# Reading a minibinder interface, one mutant at a time

The target is a DUF2141 domain-containing protein from Winogradskyella.

Target sequence: MRTLSIILLSSLILLFSKENLTSNSQNATLEIRVTNIKKLKGNLMVAVFDAESKFLKDYSFAKRKKVSAKEHILVFEDLPQGTYAVSIFHDENSNNKLDSNFLGIPKEPYGFSNNPSTLFGPPSYEKAAFKIDEAIKTITVEL

Starting binder: QESRLTRRFREYPFERLRLWQERLYRKMQEDPEVVIEALIEDAKRRNPGISREELEELRERIEAEVEVRRAGRQ

This is the structural model for those sequences.
């Protein structure tokens, strides 16, 4: 009985410690200020990636926001602290697609966290990545 | 609530950004002049106020970078 209790307690401590590392990293709020919106129609399609392996492949969080102003703030609550990247595009015609030319170059406005160069394609995760290490993180993404 | 035909947000936009990089690289190998012109047109679309001098400087950078990427790996 005591040996089983010690094992269960140790397992519970390990599970609690693992959960605390992920949830006790002090959940943060990410505020994304989207600027340079040129047309007041359609939707902002915003994706947040919490790992390099996911970048531009499978978002971790996402929001759609109807465009009604030249700037918008999107808020993601309860994010674990850590490293993230953000990708945004403006779906101006509401077809839920990023319209592109034959080379895949977007025809609709887009942007990435840190506003890196996109001259030769989307940025690397490293260039788009930023750290959330405080309760409220605010970034600006220029379309 | 939602039908099985309802598409999820992620299925529409971000696959195309990934294909952008792959298609651009492939076309650079096949026809670098088409890529150079497409990148110039994209730059003009994104910055309609770009000056002639800025555009010439940008073209030189694009040409140099295309040559590097055609000679290199990825």
């Amino acid at each position: 009985m005591r040996t089983l209790s010690i094992i269960l307690l140790s397992s519970l401590i390990l599970l609690f410690s693992k959960e605390n590392l992920t949830s006790n990293s002090q959940n943060a709020t990410l505020e994304i200020r989207v600027t340079n919106i040129k047309k007041l129609k359609g939707n902002l399609m915003v994706a947040v990636f919490d790992a390099e392996s996911k970048f531009l492949k499978d978002y971790s969080f996402a929001k759609r926001k109807k465009v009604s102003a030249k700037e918008h703030i999107l808020v993601f609550e309860d994010l674990p602290q850590g490293t993230y990247a953000v990708s945004i595009f403006h779906d101006e015609n509401s077809n839920n697609k990023l319209d592109s030319n034959f080379l895949g170059i977007p025809k609709e406005p887009y942007g990435f966290s840190n506003n890196p160069s996109t001259l030769f394609g989307p940025p690397s995760y490293e260039k788009a990545a930023f750290k959330i290490d405080e309760a409220i993180k605010t970034i600006t993404v220029e379309l | 609530q939602e039908s099985r035909l309802t598409r999820r947000f992620r299925e529409y936009p971000f696959e195309r950004l990934r294909l952008w990089q792959e298609r651009l690289y492939r076309k650079m190998q096949e026809d670098p002049e088409v890529v150079i012109e497409a990148l110039i047109e994209d730059a003009k679309r994104r910055n309609p106020g770009i000056s002639r001098e800025e555009l010439e400087e940008l073209r030189e950078r694009i040409e140099a970078e295309v040559e590097v990427r055609r000679a290199g790996r990825q």

The binder has 74 residues in three helices. Helix 1 lies across the target's strands and loops, reaching from target M45 and Y59 to L103 and P122. Helices 2 and 3 gather around target I105, L119 and F120.

All structures and binding effects here are a model's predictions, not measurements. Each mutant is built on the incumbent, the best design so far.

## 1. L17F, W20T, K27Y

Binder L17 touches target L56, L98 and F112, W20 rests against G104–P106, Y110, G121 and P122, and K27 meets L103. This variant is a weaker predicted binder than the starting design. The pose shifts, F17 takes over much of the tryptophan's site, and T20 hydrogen-bonds to target backbone. Neither seems to replace the broad indole ring.

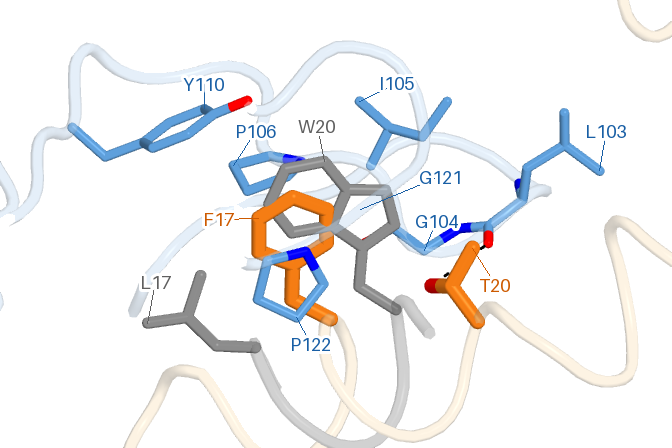
L17F and W20T near target L103–P106 and Y110, with old side chains gray, new ones orange and target residues blue. Only one of the repeated predictions is pictured each time, with dashes for its possible hydrogen bonds; the text goes by what most predictions agree on, which may be fewer bonds.

## 2. I62H, E65I

Binder I62 and E65 both touch target F120, and I62 also meets L119. The mutations produce far looser predicted binding. No reliable pose emerges, so the cause is uncertain, though polar histidine may suit this greasy patch poorly.

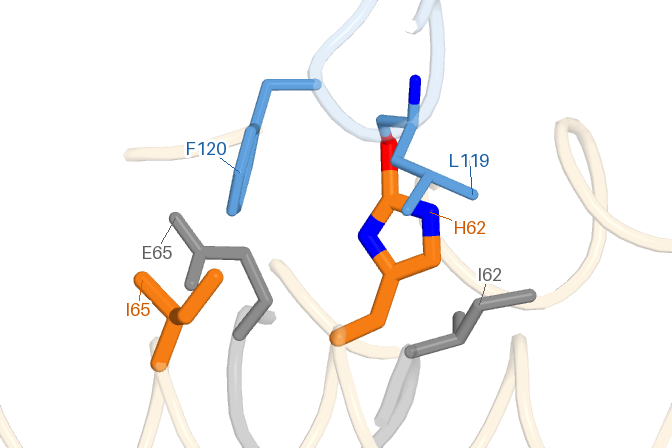
I62H and E65I beside target L119 and F120.

## 3. F14Q, R45E

Binder F14 contacts target A47 and S87, while R45 hydrogen-bonds to the P106 backbone. The mutant roughly matches the incumbent in prediction and is not kept. In a shifted pose, Q14 hydrogen-bonds to the target K57 backbone and E45 has no steady partner. Gains and losses may cancel.

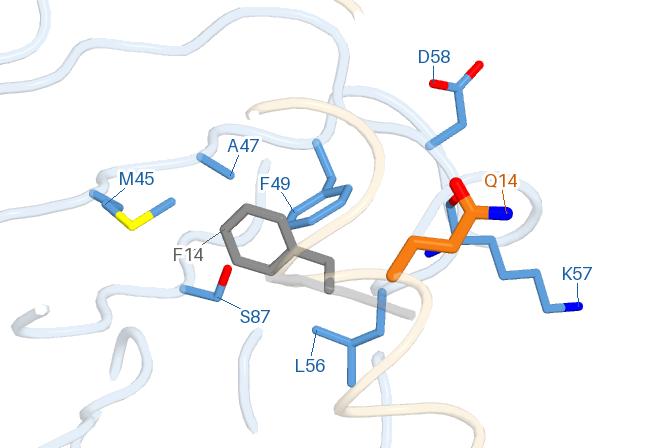
F14Q with target A47, K57 and S87.

## 4. R18L, L39A

Binder R18 lies against target K57, and L39 against F120. The pair seems unfavorable to predicted binding. The model finds no trustworthy pose, leaving lost nonpolar contact at position 39 as only a guess.

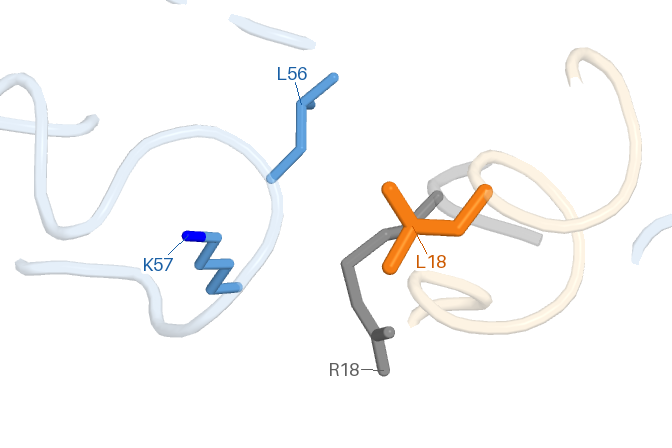
R18L near target L56 and K57.

## 5. L5M, P13Y, D42A

Binder L5 has no steady partner, P13 touches target F89, and D42 touches I105. Computationally, this mutant binds better and becomes the incumbent. The pose shifts: M5 reaches target A62–R64, A42 still meets I105, and Y13 hydrogen-bonds to S87 and the I88 backbone. Tyrosine offers a ring and a hydroxyl, and removing proline may steady the helix, but the three mutations share the credit.

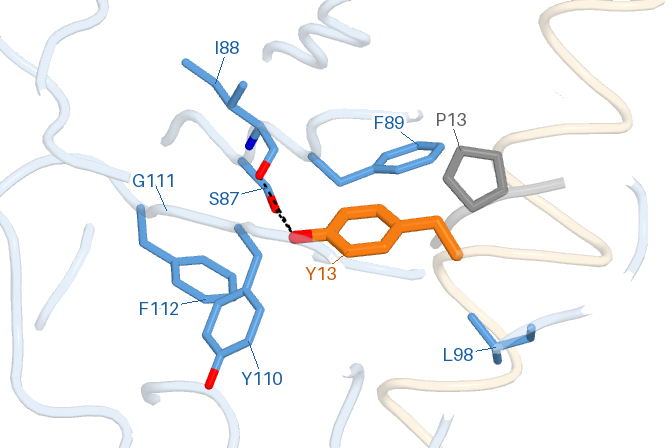
P13Y among target S87, I88, F89 and Y110.

## 6. R8Q, R45M

Binder R8 now forms a salt bridge with target D91, hydrogen-bonds to N96 and touches M45 and S94. Binder R45 sits against the similarly charged target K107. The variant is a roughly equivalent predicted binder, so the incumbent stays. Q8 hydrogen-bonds to target D91, while the new methionine has no steady contact. The salt bridge appears replaceable.

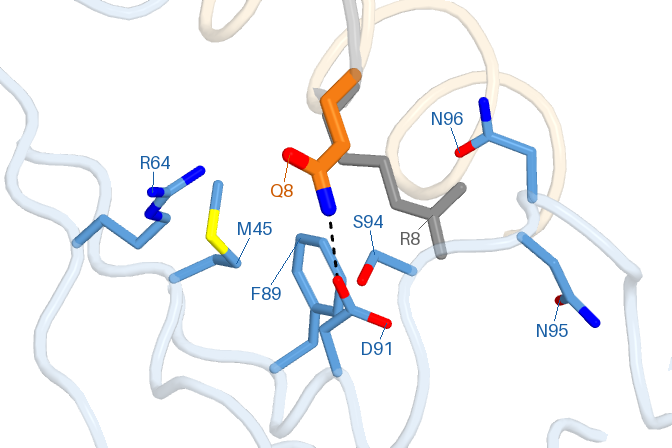
R8Q near target M45, D91 and N96.

## 7. F14L, R23F

Binder F14 now nestles against target F49 and L56–Y59, and R23 touches L103. These mutations produce looser predicted binding. L14 loses target Y59, while F23 keeps L103. Leucine may underfill the site that phenylalanine occupies in this pose.

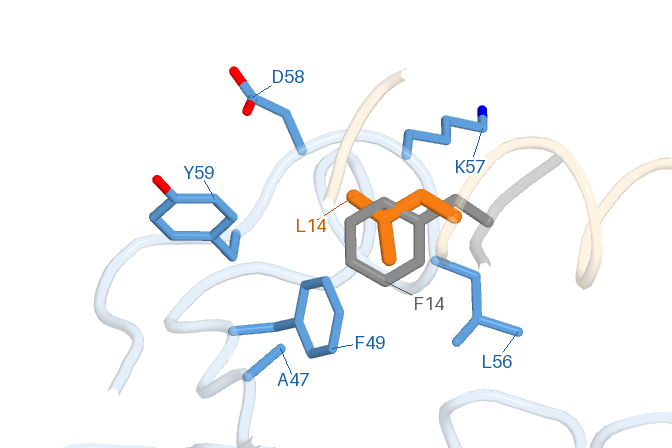
F14L with target F49 and L56–Y59.

## 8. K27R, L39F

Binder K27 touches target F102 and L103, and L39 touches F120. The mutant is predicted to underperform the incumbent. R27 keeps its partners and F39 adds target I105 and L119, so the contacts do not explain the decline.

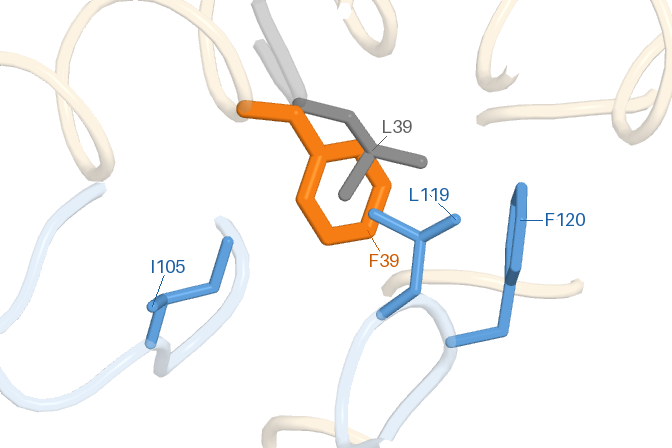
L39F beside target I105, L119 and F120.

## 9. R23L, A42V, I62Y

Binder R23 meets target L103, A42 meets I105, and I62 meets L119 and F120. The set appears unfavorable to modelled binding. L23 and V42 keep their partners, but Y62 loses target F120. Like histidine, tyrosine may fit here less well than a branched aliphatic chain.

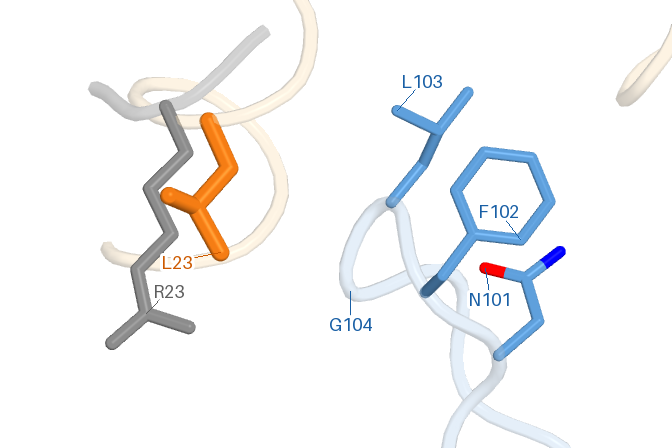
R23L near target F102 and L103.

## 10. M5L, R23V, R45E

Binder M5 spans target A62–R64, R23 touches L103, and R45 touches K107. Computationally, this mutant binds less well than the incumbent. L5 retains only target A62, E45 finds no steady partner, and Y13 loses its hydrogen bond to target S87. Methionine's longer reach may matter.

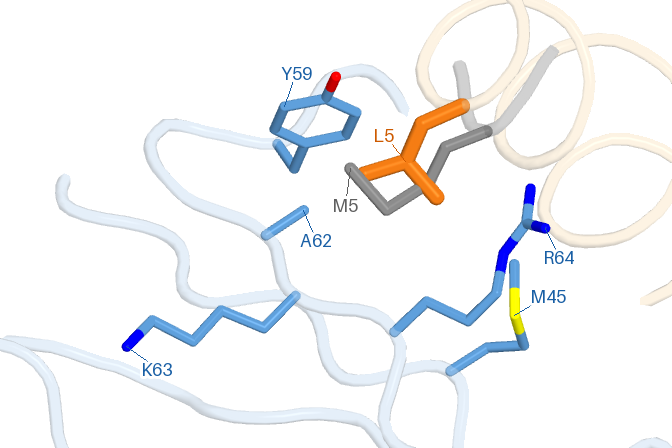
M5L near target A62, K63 and R64.

## 11. R8E, Q21L, A38I

Binder R8 pairs with target D91, Q21 grazes P122, and A38 touches F102 and L103. The variant is a weaker predicted binder. L21 and I38 pack against those same neighbors, but E8 only brushes target M45 and R64. Repulsion between glutamate and target D91 is a plausible cause.

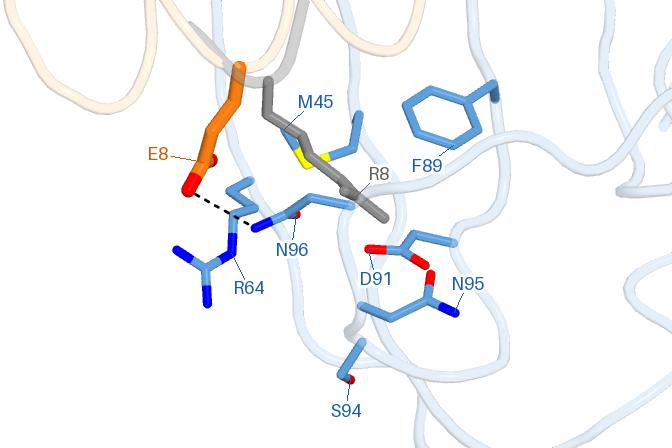
R8E with target M45, R64 and D91.

## 12. T6S, R8I

Binder T6 touches and hydrogen-bonds to target Y59, while R8 engages M45, D91, S94 and N96. The mutations produce far tighter predicted binding and give a new incumbent. S6 holds target Y59 through a backbone hydrogen bond, and I8 rests on N96. Binder Y12 gains a backbone-to-backbone bond with target L98, and Y13 bonds to the S87 backbone. Helix 1 may seat better despite losing the salt bridge, though neither mutation is tested alone.

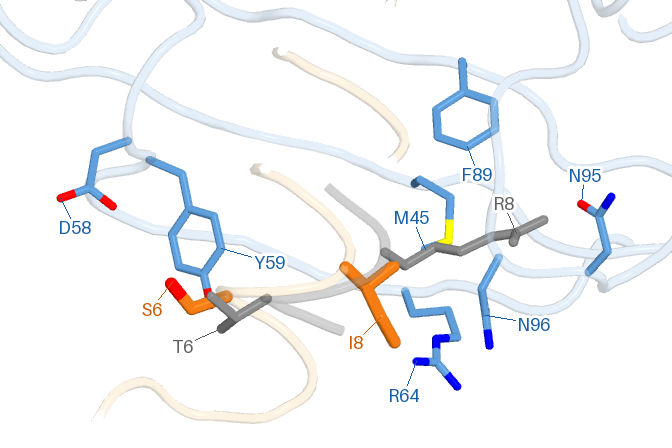
T6S and R8I near target Y59 and N96.

## 13. M5L, L17F, L39A

Binder M5 touches target A62, L17 touches L56, L98 and F112, and L39 touches L119 and F120. The mutant is predicted to fall far short of the incumbent. F17 adds target P122, but L5 and A39 make only glancing contact. Shortening both side chains probably costs more than the ring supplies.

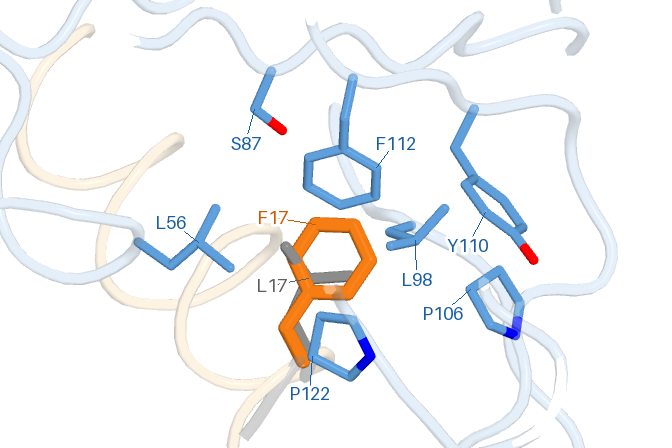
L17F among target L56, L98, F112 and P122.

## 14. Y13L, R16I, R23N

Binder Y13 hydrogen-bonds along target S87–F89, R16 bonds to the L98 backbone, and R23 touches L103. These mutations seem unfavorable to predicted binding. L13 and I16 still pack on the target, but their side chains cannot hydrogen-bond, a likely cost. N23 makes only faint contact.

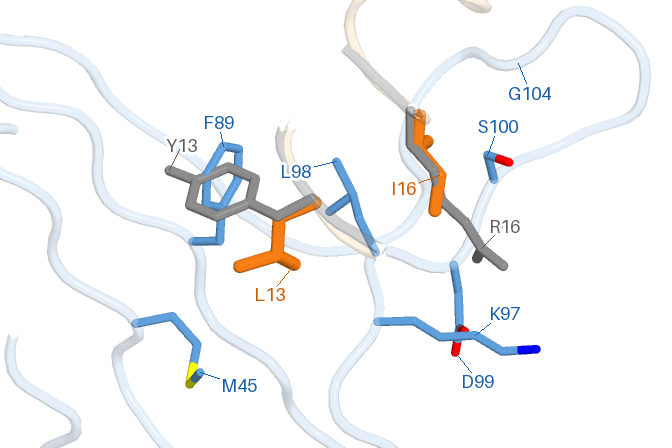
Y13L and R16I near target F89, K97 and L98.

## 15. F9W, Y12I, F14W

Binder F9 covers target M45–A47, Y59 and A62, Y12 meets K97 and L98, and F14 contacts A47, F49 and L56–Y59. Computationally, this mutant binds far less well. W9 loses target A62, W14 loses D58 and Y59, and I12 lacks the L98 bond. Binder Y13 also lets go of target S87, suggesting that the bulkier rings unseat the helix.

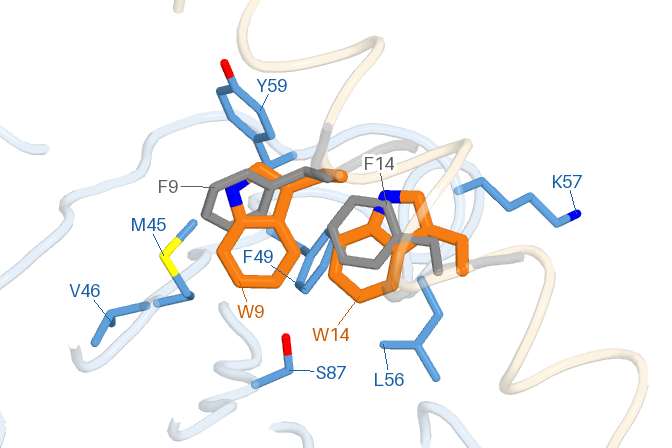
F9W and F14W near target M45, F49 and Y59.

## 16. F14R, L39A

Binder F14 sits among target A47, F49 and L56–Y59, while L39 touches L119 and F120. The variant is a far weaker predicted binder. Both replacements merely skim the target, and binder Y12 and Y13 lose bonds to its backbone. Arginine probably suits a largely nonpolar site beside target K57 poorly, and alanine is likely too short.

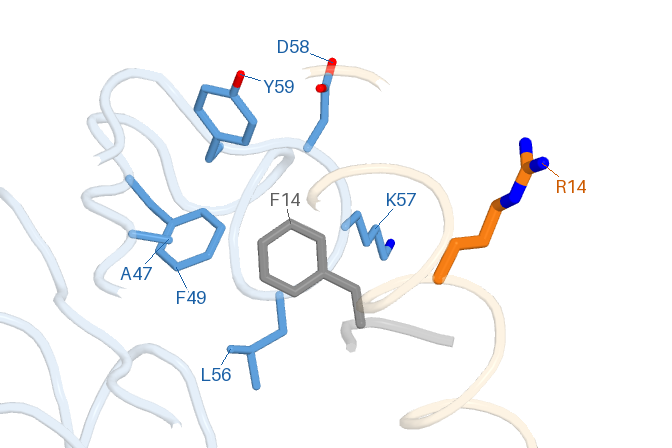
F14R with target F49, L56 and K57.

## 17. M5R, I8Y, F9L

Binder M5 touches target A62, I8 touches N96, and F9 covers M45–A47, Y59 and A62. The mutations produce far looser predicted binding. R5 and Y8 hardly engage, and L9 keeps only target Y59. Losing the ring's coverage of the strand is a likely contributor.

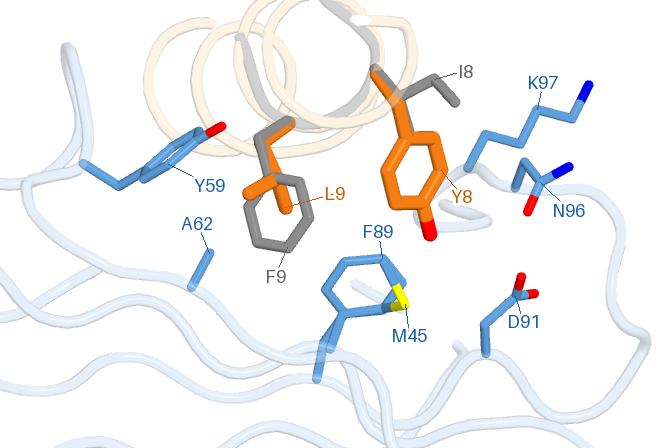
I8Y and F9L near target M45, Y59 and N96.

## What this target wants

The best design is mutant 12, carrying L5M, T6S, R8I, P13Y and D42A. It is predicted to bind far better than the start, with a confidently modelled interface.

Final binder: QESRMSRIFREYYFERLRLWQERLYRKMQEDPEVVIEALIEAAKRRNPGISREELEELRERIEAEVEVRRAGRQ

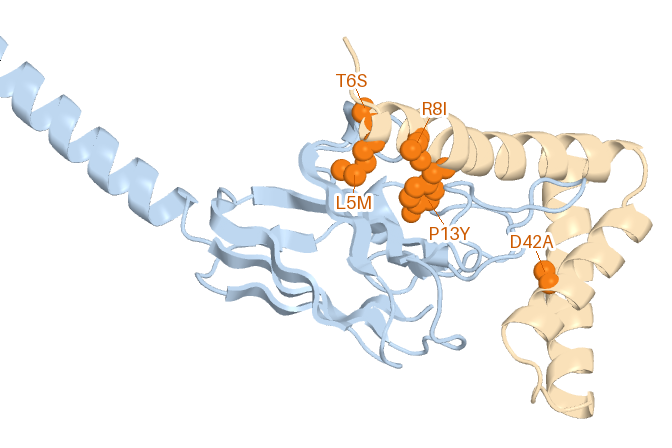
The final complex, with the target pale blue, the binder pale orange and side chains that differ from the start as orange spheres.

Because the mutations came in groups, preferences at single positions are inferences. The predictions favor an interface carried by helix 1: phenylalanines at binder positions 9 and 14 over the target's nonpolar strands, tyrosine at 13 bonding along target S87–F89, leucine at 17, and tryptophan at 20 against the target's proline-containing loops. They also favor M5, S6 and I8 together, with Y12 and R16 bonding to the target L98 backbone. On the other helices, medium-sized aliphatic chains at 39 and 62 suit the target's L119–F120 patch, while position 45 looks tolerant.

The predictions argue against resizing the rings at 9 and 14, placing an acid at 8 or arginine at 14, and giving 39 an alanine or a ring. Every mutant replacing binder R23 also fares worse, though its contacts do not show why.